# Reading a nanobody's edits against UPF0225 protein Deima_1782

The target is UPF0225 protein Deima_1782, a bacterial protein.

Target sequence: MSTFSASTYPPFKPCPCGSGRSYSACCAPRHDGSRPAETAEALMRSRYSAYVLNIEPYIRASWHPDTCPEDLLLNDGTKWLSLKITGTEAGGPDDERGTVSFDAMYHLHGRKRRLRERSEFTRLNGAWVYVDGVIS

Starting nanobody: QVQLVESGGGLVQPRGSLRLSCAASGFSIKYFDMSWYRQAPGKEREMVSTIDPDGIYINYSDSVKGRFTISRDNAKNTVYLHMNSLKPEDTAVYYCNAYQPRYYPWGQGTQVTVSS

The two are predicted to dock like this:
Amino acid sequence: MSTFSASTYPPFKPCPCGSGRSYSACCAPRHDGSRPAETAEALMRSRYSAYVLNIEPYIRASWHPDTCPEDLLLNDGTKWLSLKITGTEAGGPDDERGTVSFDAMYHLHGRKRRLRERSEFTRLNGAWVYVDGVIS
Amino acid sequence: QVQLVESGGGLVQPRGSLRLSCAASGFSIKYFDMSWYRQAPGKEREMVSTIDPDGIYINYSDSVKGRFTISRDNAKNTVYLHMNSLKPEDTAVYYCNAYQPRYYPWGQGTQVTVSS
């Protein structure tokens, strides 16, 4: 199975997060660190894109250290299909905390499936990080 | 708190039977692949059986086919492993696992010992 890195994904292609913008205009600046996410939603989208593109260092760096798992399983056969943000609570540019609710469709073991989560985000040293989520 | 708790292990004679249960709390197993794994002393953890969210796709390791049956009751948030025709080689700690991408909690395990 091939592993993607940020350096191999074309900047002009639509961003994997489904925002409608190109990768270079959406999640790429989060992944390369040139323009960190300004909101919880932007962080959530960038983390989703990192899962699609298999960018483990970004997934770990954007995870609160108290909740980040020791072993991440990224090459598990999951093919991410789409992301839909279904709600946000706080998480704006001036907030210290926020939540983002989403539906993600994925393909695994020959079946299309859905992951629904309400994710919690907080600032750590000024940067948004993922804390944990409630899956439904 | 997300938690999986296995129960039903114990000491059993060869050719005996046991029924393991795995009760989930803090999340619904409805959308998860559920699995049983086992680990014998000095060996790596190995897959025993897996069942998909709908109960349609079920897999067993070759060593347990025909003897073990996995089932799930999503309404009770519980998965079962019915073990028949037990052999000393089945002696292990049995672990329950729930799996979705990004989220795959494990239980603490229940000991099954088949006397020799």

Every structure and binding effect described here is computed, not measured in a laboratory. Residues are numbered sequentially along each chain, not by an antibody scheme.

1. Is binding of the nanobody to the target lower or higher after swapping arginine 102 to lysine? This residue sits in CDR3, the third binding loop. The starting design has no reliably modelled placement on the target, so there are no trusted contacts to list for Arg102. Result: Neither; predicted binding is essentially the same. The variant has no trustworthy placement either, so the contacts cannot explain the tie. Both side chains are positively charged, which may be part of it. The starting design remains the current lead.

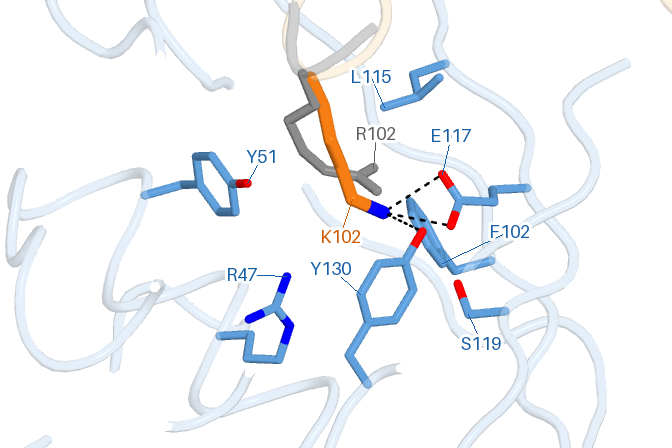
Arginine 102 to lysine, with the old side chain in gray, the new one in orange and target residues, including Tyr51, Leu115 and Glu117, in blue. Here and below, any dashes link polar atoms that lie close in one sampled model; the description keeps to bonds found in a majority of the models.

2. Is it true that swapping tyrosine 57 to valine would leave binding to the target unaffected? Tyr57 is in CDR2, and its contacts in the lead are still unknown. Result: Yes, essentially unaffected, by prediction. Val57 finds no lasting contact with the target. A small, greasy side chain probably has little to offer here, but without a dependable starting pose it is unclear what was given up. The lead stays as it was.

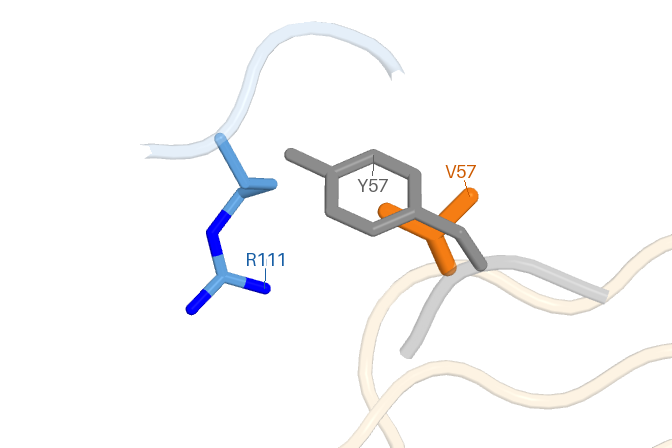
Tyrosine 57 to valine, drawn with the target's Arg111.

3. Is the variant carrying tyrosine 31 to valine and tyrosine 99 to glutamate worse at binding the target than the current lead? Residue 31 is in CDR1 and residue 99 in CDR3; neither tyrosine has a trusted contact to report. Result: No, it is predicted to be better. Val31 now rests against the target's Ser136, and Glu99 hydrogen-bonds to the target's His109. An acidic group is a plausible partner for a histidine, but the swaps came together, so neither can claim the gain. Both carry forward in the new lead.

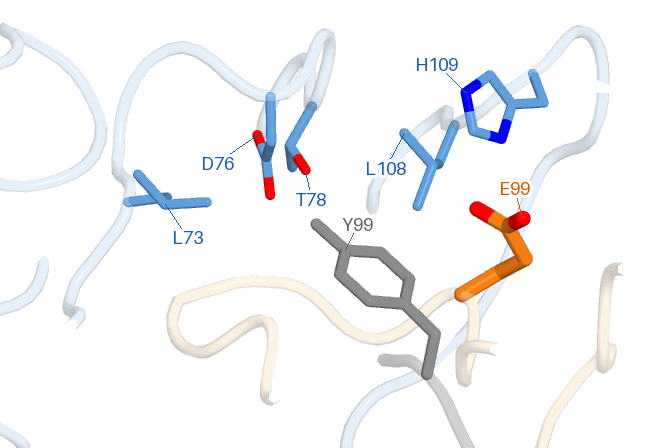
Tyrosine 99 to glutamate, drawn with target residues including His109, Leu108 and Asp76.

4. Tag the variant with aspartate 52 to serine and arginine 102 to proline as better, worse or tie. In the lead, Asp52 of CDR2 has no lasting contact. Arg102 is far busier: it lies against the target's Tyr51 and Trp80 and forms a salt bridge with the target's Glu117. Result: Worse, by prediction. Neither new residue has a dependable placement. Proline cannot supply the positive charge that Glu117 was paired with, which likely hurts, though the pair of swaps leaves the blame undivided. The lead is unchanged.

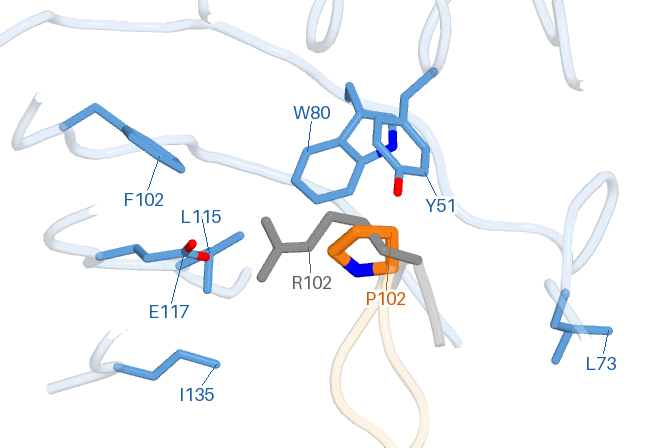
Arginine 102 to proline, drawn with target residues including Tyr51, Trp80 and Glu117.

5. Is there any binding benefit from swapping tyrosine 104 to arginine? Tyr104 lies near the end of CDR3 and makes no lasting contact with the target. Result: Yes, a predicted benefit. Arg104 lies against the target's Leu73, and its backbone hydrogen-bonds with the backbone of the target's Asp71. Arg102 also gains a backbone-to-backbone hydrogen bond with Leu73. Arginine's long side chain may simply reach what tyrosine did not. Arg104 joins the new lead.

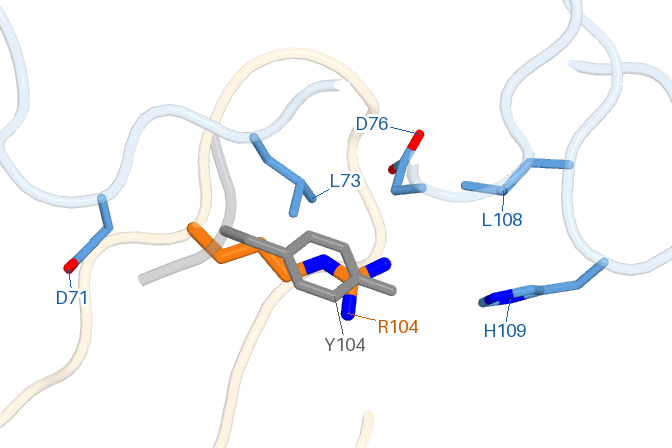
Tyrosine 104 to arginine, drawn with target residues including Asp71, Leu73 and Asp76.

6. Would you expect swapping arginine 102 to lysine, now in the improved lead, to loosen the nanobody's hold on the target? Arg102 rests against the target's Tyr51, Trp80 and Leu115, pairs with Glu117, and shares a backbone hydrogen bond with Leu73. Result: Yes, it is predicted to loosen. Lys102 keeps the salt bridge and gains hydrogen bonds to Tyr51 and Tyr130, yet it no longer lies against Trp80, and Arg104 loses its contacts with Asp71 and Leu73. Keeping the charge is apparently not enough; arginine's broader, flatter end may suit this aromatic surrounding better. The lead keeps arginine.

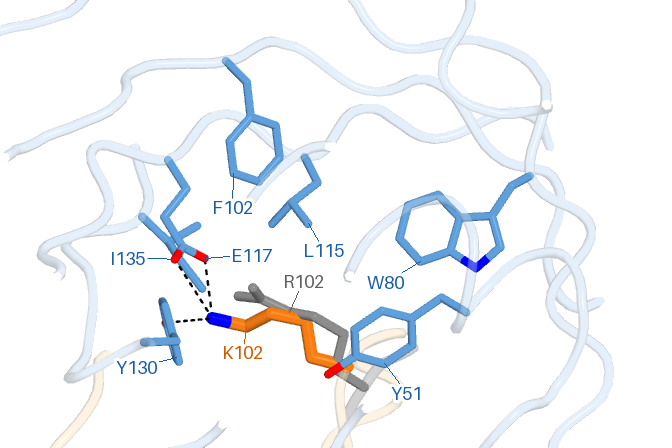
Arginine 102 to lysine in the improved lead, drawn with target residues including Tyr51, Trp80, Glu117 and Tyr130.

7. Is binding lower or higher after swapping valine 31 to leucine and glutamine 100 to histidine together? Val31 has only light contact with the target's Ile135 and Ser136, and Gln100 in CDR3 only grazes Leu73, Asp76 and Tyr106. Result: Lower, by prediction. This is puzzling, because Leu31 sits more fully against Ile135 and Ser136, His100 reaches Ile135, and Arg104 now meets Asp76. One possible cost is that Arg102 comes close to the target's Arg47, which carries the same charge. The contacts do not settle it, nor which swap matters. The lead stands.

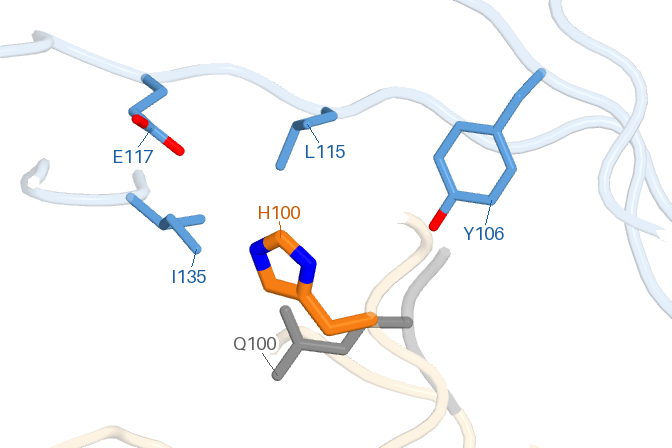
Glutamine 100 to histidine, drawn with target residues including Tyr106, Leu115 and Ile135.

8. Is it true that swapping arginine 102 to glycine would leave binding unaffected? The arginine still holds its place against Tyr51, Trp80 and Leu115, with its salt bridge to Glu117. Result: No, binding is predicted to drop, and by a large margin. The variant has no dependable placement. Glycine has no side chain to fill the space or answer Glu117's charge, which likely explains the fall. This swap was made alone, so the loss belongs to position 102. The lead is unchanged.

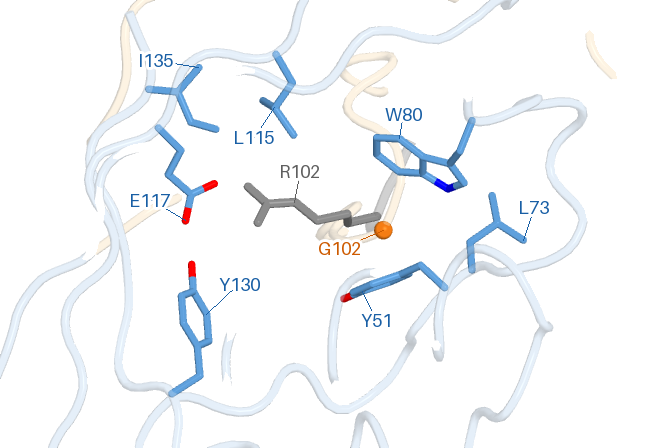
Arginine 102 to glycine, drawn with target residues including Tyr51, Trp80, Leu115 and Glu117.

9. Is the variant with tyrosine 103 to phenylalanine worse at binding the target than the current lead? Tyr103, in CDR3, lies against the target's Pro69. Result: No, it is predicted to be equivalent. Phe103 keeps the Pro69 contact, although Arg104's backbone hydrogen bond with Asp71 disappears. The two side chains differ only by a hydroxyl, which has no listed partner in this lead, so a tie is unsurprising. Tyrosine stays.

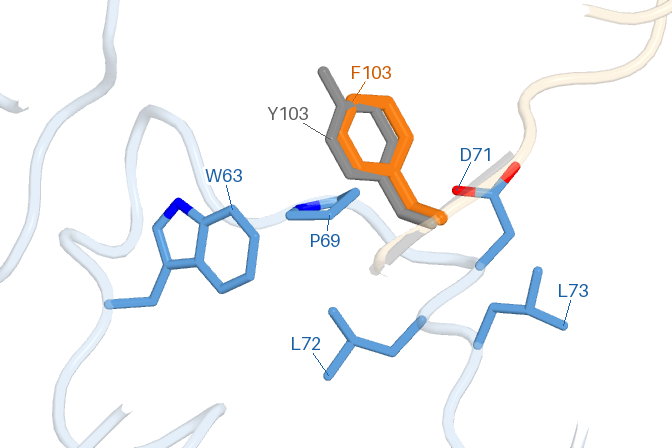
Tyrosine 103 to phenylalanine, drawn with target residues including Pro69, Asp71 and Leu72.

10. Tag the variant with proline 101 to arginine as better, worse or tie. Pro101, in CDR3, nestles against the target's Thr78, Trp80 and Tyr106. Result: Worse, by a wide predicted margin. Arg101 has no dependable placement. A long, charged side chain is probably a poor replacement for a compact, nonpolar one beside two aromatic residues. The lead keeps proline.

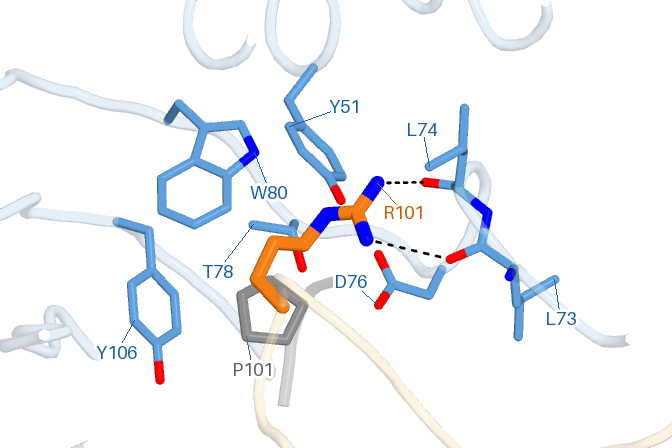
Proline 101 to arginine, drawn with target residues including Thr78, Trp80 and Tyr106.

11. Is there any binding benefit from swapping tyrosine 103 to asparagine? The tyrosine still rests on Pro69. Result: No benefit, no harm, by prediction. Asn103 gives up Pro69 for slight contact with Leu73, and Arg104 loses its backbone bond with Asp71. Elsewhere, Asp33 of CDR1 settles against the target's Arg113, and Glu99's backbone hydrogen-bonds to Tyr106. Those gains may offset the smaller side chain's losses. The lead is unchanged.

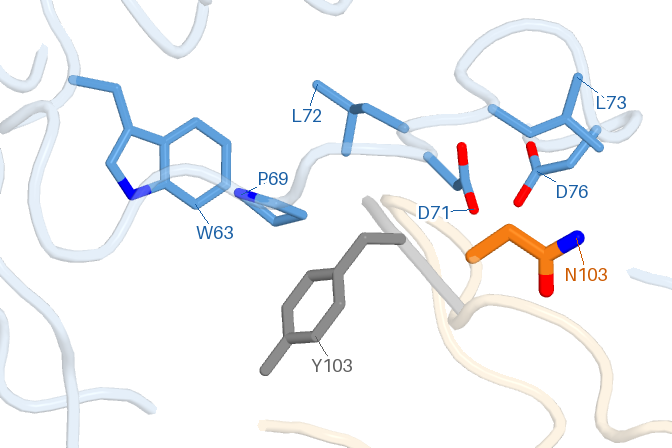
Tyrosine 103 to asparagine, drawn with target residues including Pro69, Leu73 and Asp76.

12. Would you expect swapping tyrosine 57 to glutamine to loosen the hold on the target? Tyr57 now has a visible role, lying against the target's Arg111. Result: No, the hold is predicted to be unchanged. Gln57 stays against Arg111 and adds a hydrogen bond to it, while Arg104's backbone bond with Asp71 is lost. Glutamine's polar group may make up for the missing aromatic ring. Tyrosine remains in the lead.

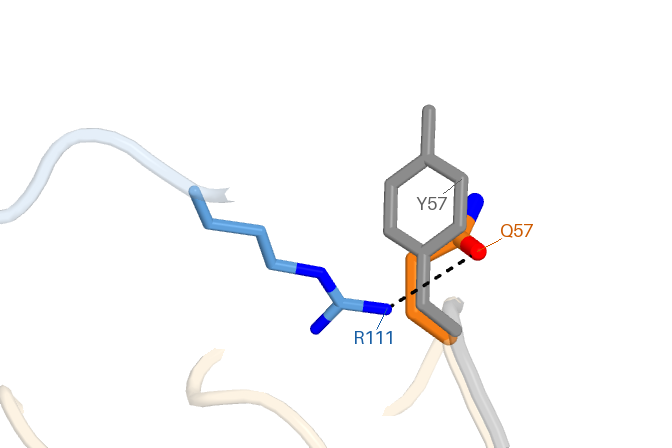
Tyrosine 57 to glutamine, drawn with the target's Arg111.

13. Is binding lower or higher after swapping glutamate 99 to proline and proline 101 to serine? Glu99 lies against His109, and Pro101 against Thr78, Trp80 and Tyr106. Result: Much lower, by prediction. Neither new residue has a dependable placement. Proline removes the acid at 99, and small, polar serine offers less nonpolar surface at 101. Either could contribute, and the combination does not separate them. The lead stays put.

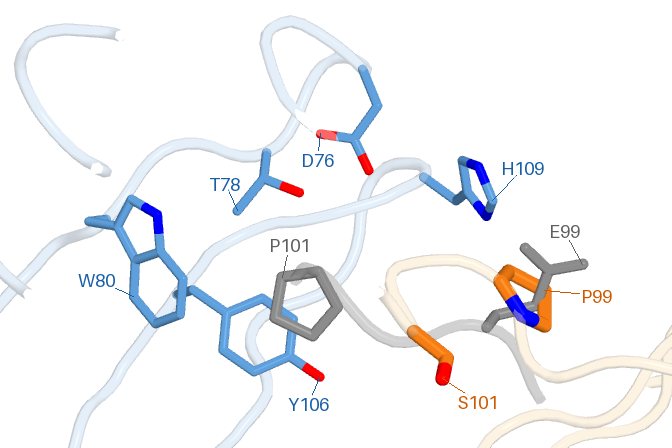
Glutamate 99 to proline and proline 101 to serine, with the variant laid onto the earlier design's pose beside target residues including Trp80, Tyr106 and His109.

14. Is it true that swapping phenylalanine 32 to tryptophan would leave binding unaffected? Phe32, in CDR1, lies against the target's Ile135. Result: No, binding is predicted to rise. Trp32 keeps Ile135, while Asp33 meets Arg113, Glu99's backbone bonds to Tyr106, and Tyr103 hydrogen-bonds to Asp71. Arg104's backbone bond with Asp71 is lost. Tryptophan's larger aromatic surface probably suits this nonpolar spot. It enters the new lead.

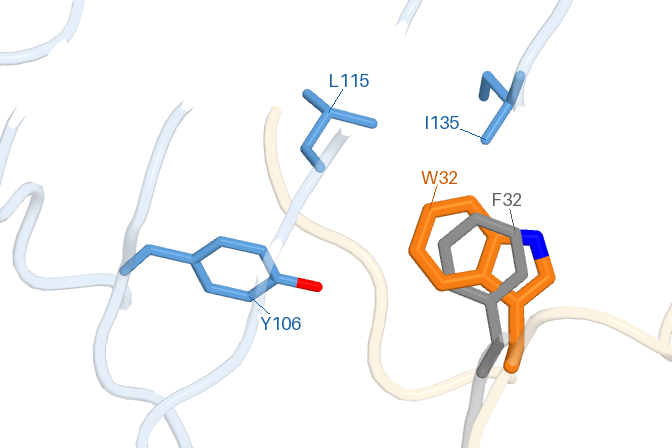
Phenylalanine 32 to tryptophan, drawn with the target's Tyr106, Leu115 and Ile135.

15. Is the variant with aspartate 33 to tyrosine worse at binding the target than the current lead? Asp33, in CDR1, forms salt bridges with the target's Arg111 and Arg113. Result: Yes, it is predicted to be worse. Tyr33 still lies against both arginines, and new salt bridges appear from Glu99 to Arg113 and from Arg104 to Asp76. Even so, Glu99's bond to Tyr106 and Tyr103's bond to Asp71 vanish. Losing a negative charge opposite two positive ones is the likely cost. Aspartate stays.

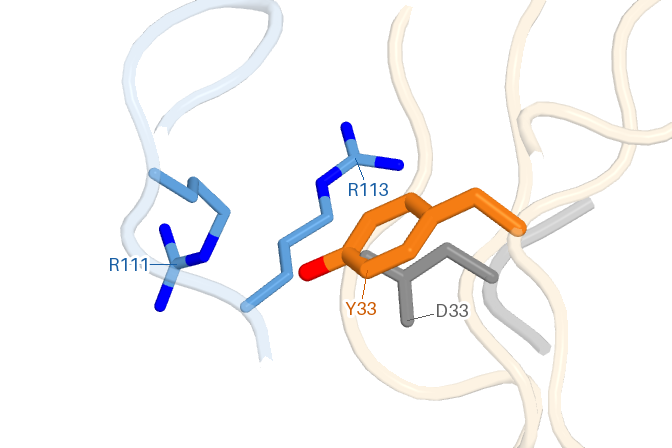
Aspartate 33 to tyrosine, drawn with the target's Arg111 and Arg113.

16. Tag the variant with tyrosine 103 to asparagine, retried in the newer lead, as better, worse or tie. Tyr103 now lies against Pro69, Asp71 and Leu72 and hydrogen-bonds to Asp71. Result: Worse, by prediction. Asn103 keeps only light contact with Asp71, Leu73 and Asp76, and Arg102 pulls away from Leu115. The same swap was neutral earlier, when tyrosine touched only Pro69; it plausibly costs more now because there is more to lose. The lead keeps tyrosine.

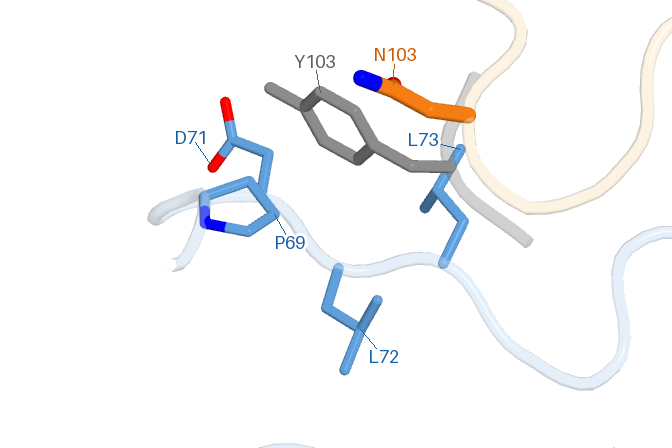
Tyrosine 103 to asparagine in the newer lead, drawn with the target's Pro69, Asp71, Leu72 and Leu73.

17. Is there any binding benefit from swapping tyrosine 57 to tryptophan? Tyr57 rests against Arg111. Result: Yes, a predicted benefit. Trp57 holds the same contact, Val31 settles against Ser136, and Pro101 loses touch with Thr78. A larger aromatic face over a positively charged arginine is a reasonable explanation. Trp57 joins the new lead.

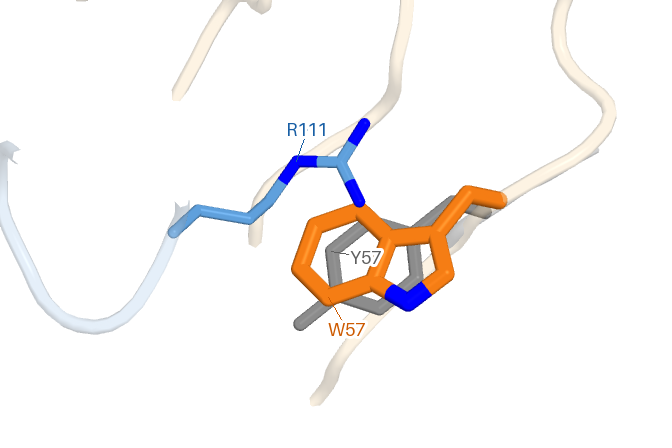
Tyrosine 57 to tryptophan, drawn with the target's Arg111.

18. Would you expect swapping tryptophan 32 to isoleucine and tyrosine 103 to phenylalanine to loosen the hold on the target? Trp32 lies against Leu115 and Ile135; Tyr103 touches Pro69, Asp71 and Leu72 and hydrogen-bonds to Asp71. Result: Yes, it is predicted to loosen greatly. Ile32 makes no lasting contact, and Phe103 keeps only Pro69, though Pro101 regains Thr78. The lost aromatic surface and the lost hydrogen bond are both likely costs, but their shares cannot be separated. The lead is unchanged.

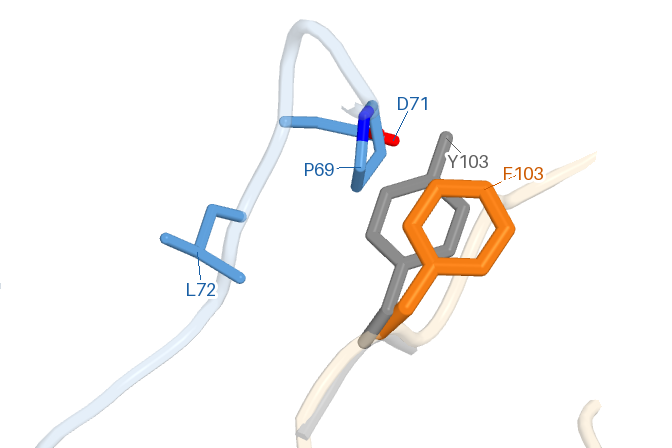
Tyrosine 103 to phenylalanine, drawn with the target's Pro69, Asp71 and Leu72.

The best design overall is the lead from variant 17, predicted to bind far better than the starting nanobody. It carries valine 31, tryptophan 32, tryptophan 57, glutamate 99 and arginine 104.

Final nanobody: QVQLVESGGGLVQPRGSLRLSCAASGFSIKVWDMSWYRQAPGKEREMVSTIDPDGIWINYSDSVKGRFTISRDNAKNTVYLHMNSLKPEDTAVYYCNAEQPRYRPWGQGTQVTVSS

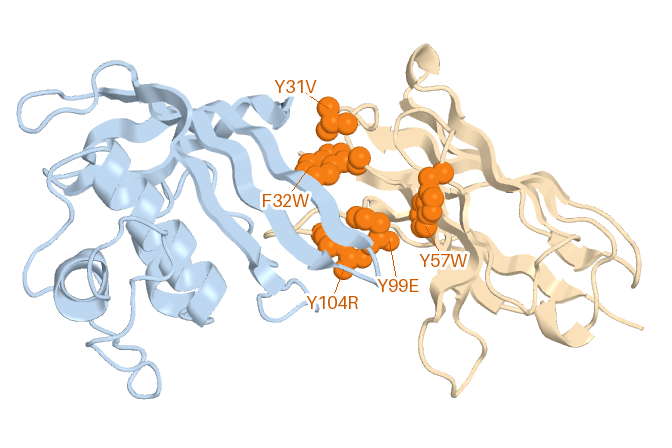
The whole final complex, with the target in pale blue, the nanobody in pale orange and the side chains that differ from the start as orange spheres.

## What this target wants from a binder

The predictions favor a CDR3 built around Arg102 and Pro101. Position 102 wants arginine, which pairs with the target's Glu117 while lying against Tyr51, Trp80 and Leu115. Once the pose is dependable, lysine is a weaker stand-in and glycine a very poor one. Position 101 wants compact, nonpolar proline beside Trp80 and Tyr106; arginine there is strongly disfavored, and serine fared badly alongside a second swap.

In CDR1, the predictions favor a broad aromatic at 32, against Leu115 and Ile135, and an acid at 33, facing Arg111 and Arg113. In CDR2, tryptophan at 57 is the best side chain tried over Arg111, with tyrosine and glutamine about level with each other.

Tyrosine suits 103, where it can meet both Pro69 and Asp71, though how much it matters depends on the rest of the design. Arginine at 104 helped when introduced, even though its first contacts did not all persist. Glutamate at 99, near His109 and Arg113, and valine at 31 look favorable, but they arrived together and their separate worth is unknown. Framework residues Tyr37 and Met47 also meet His109 in the final model, but were never varied.

What to avoid, on these predictions, is removing the positive charge at 102 or the negative one at 33, placing a long charged side chain at 101, or shrinking the aromatics at 32 and 103 together.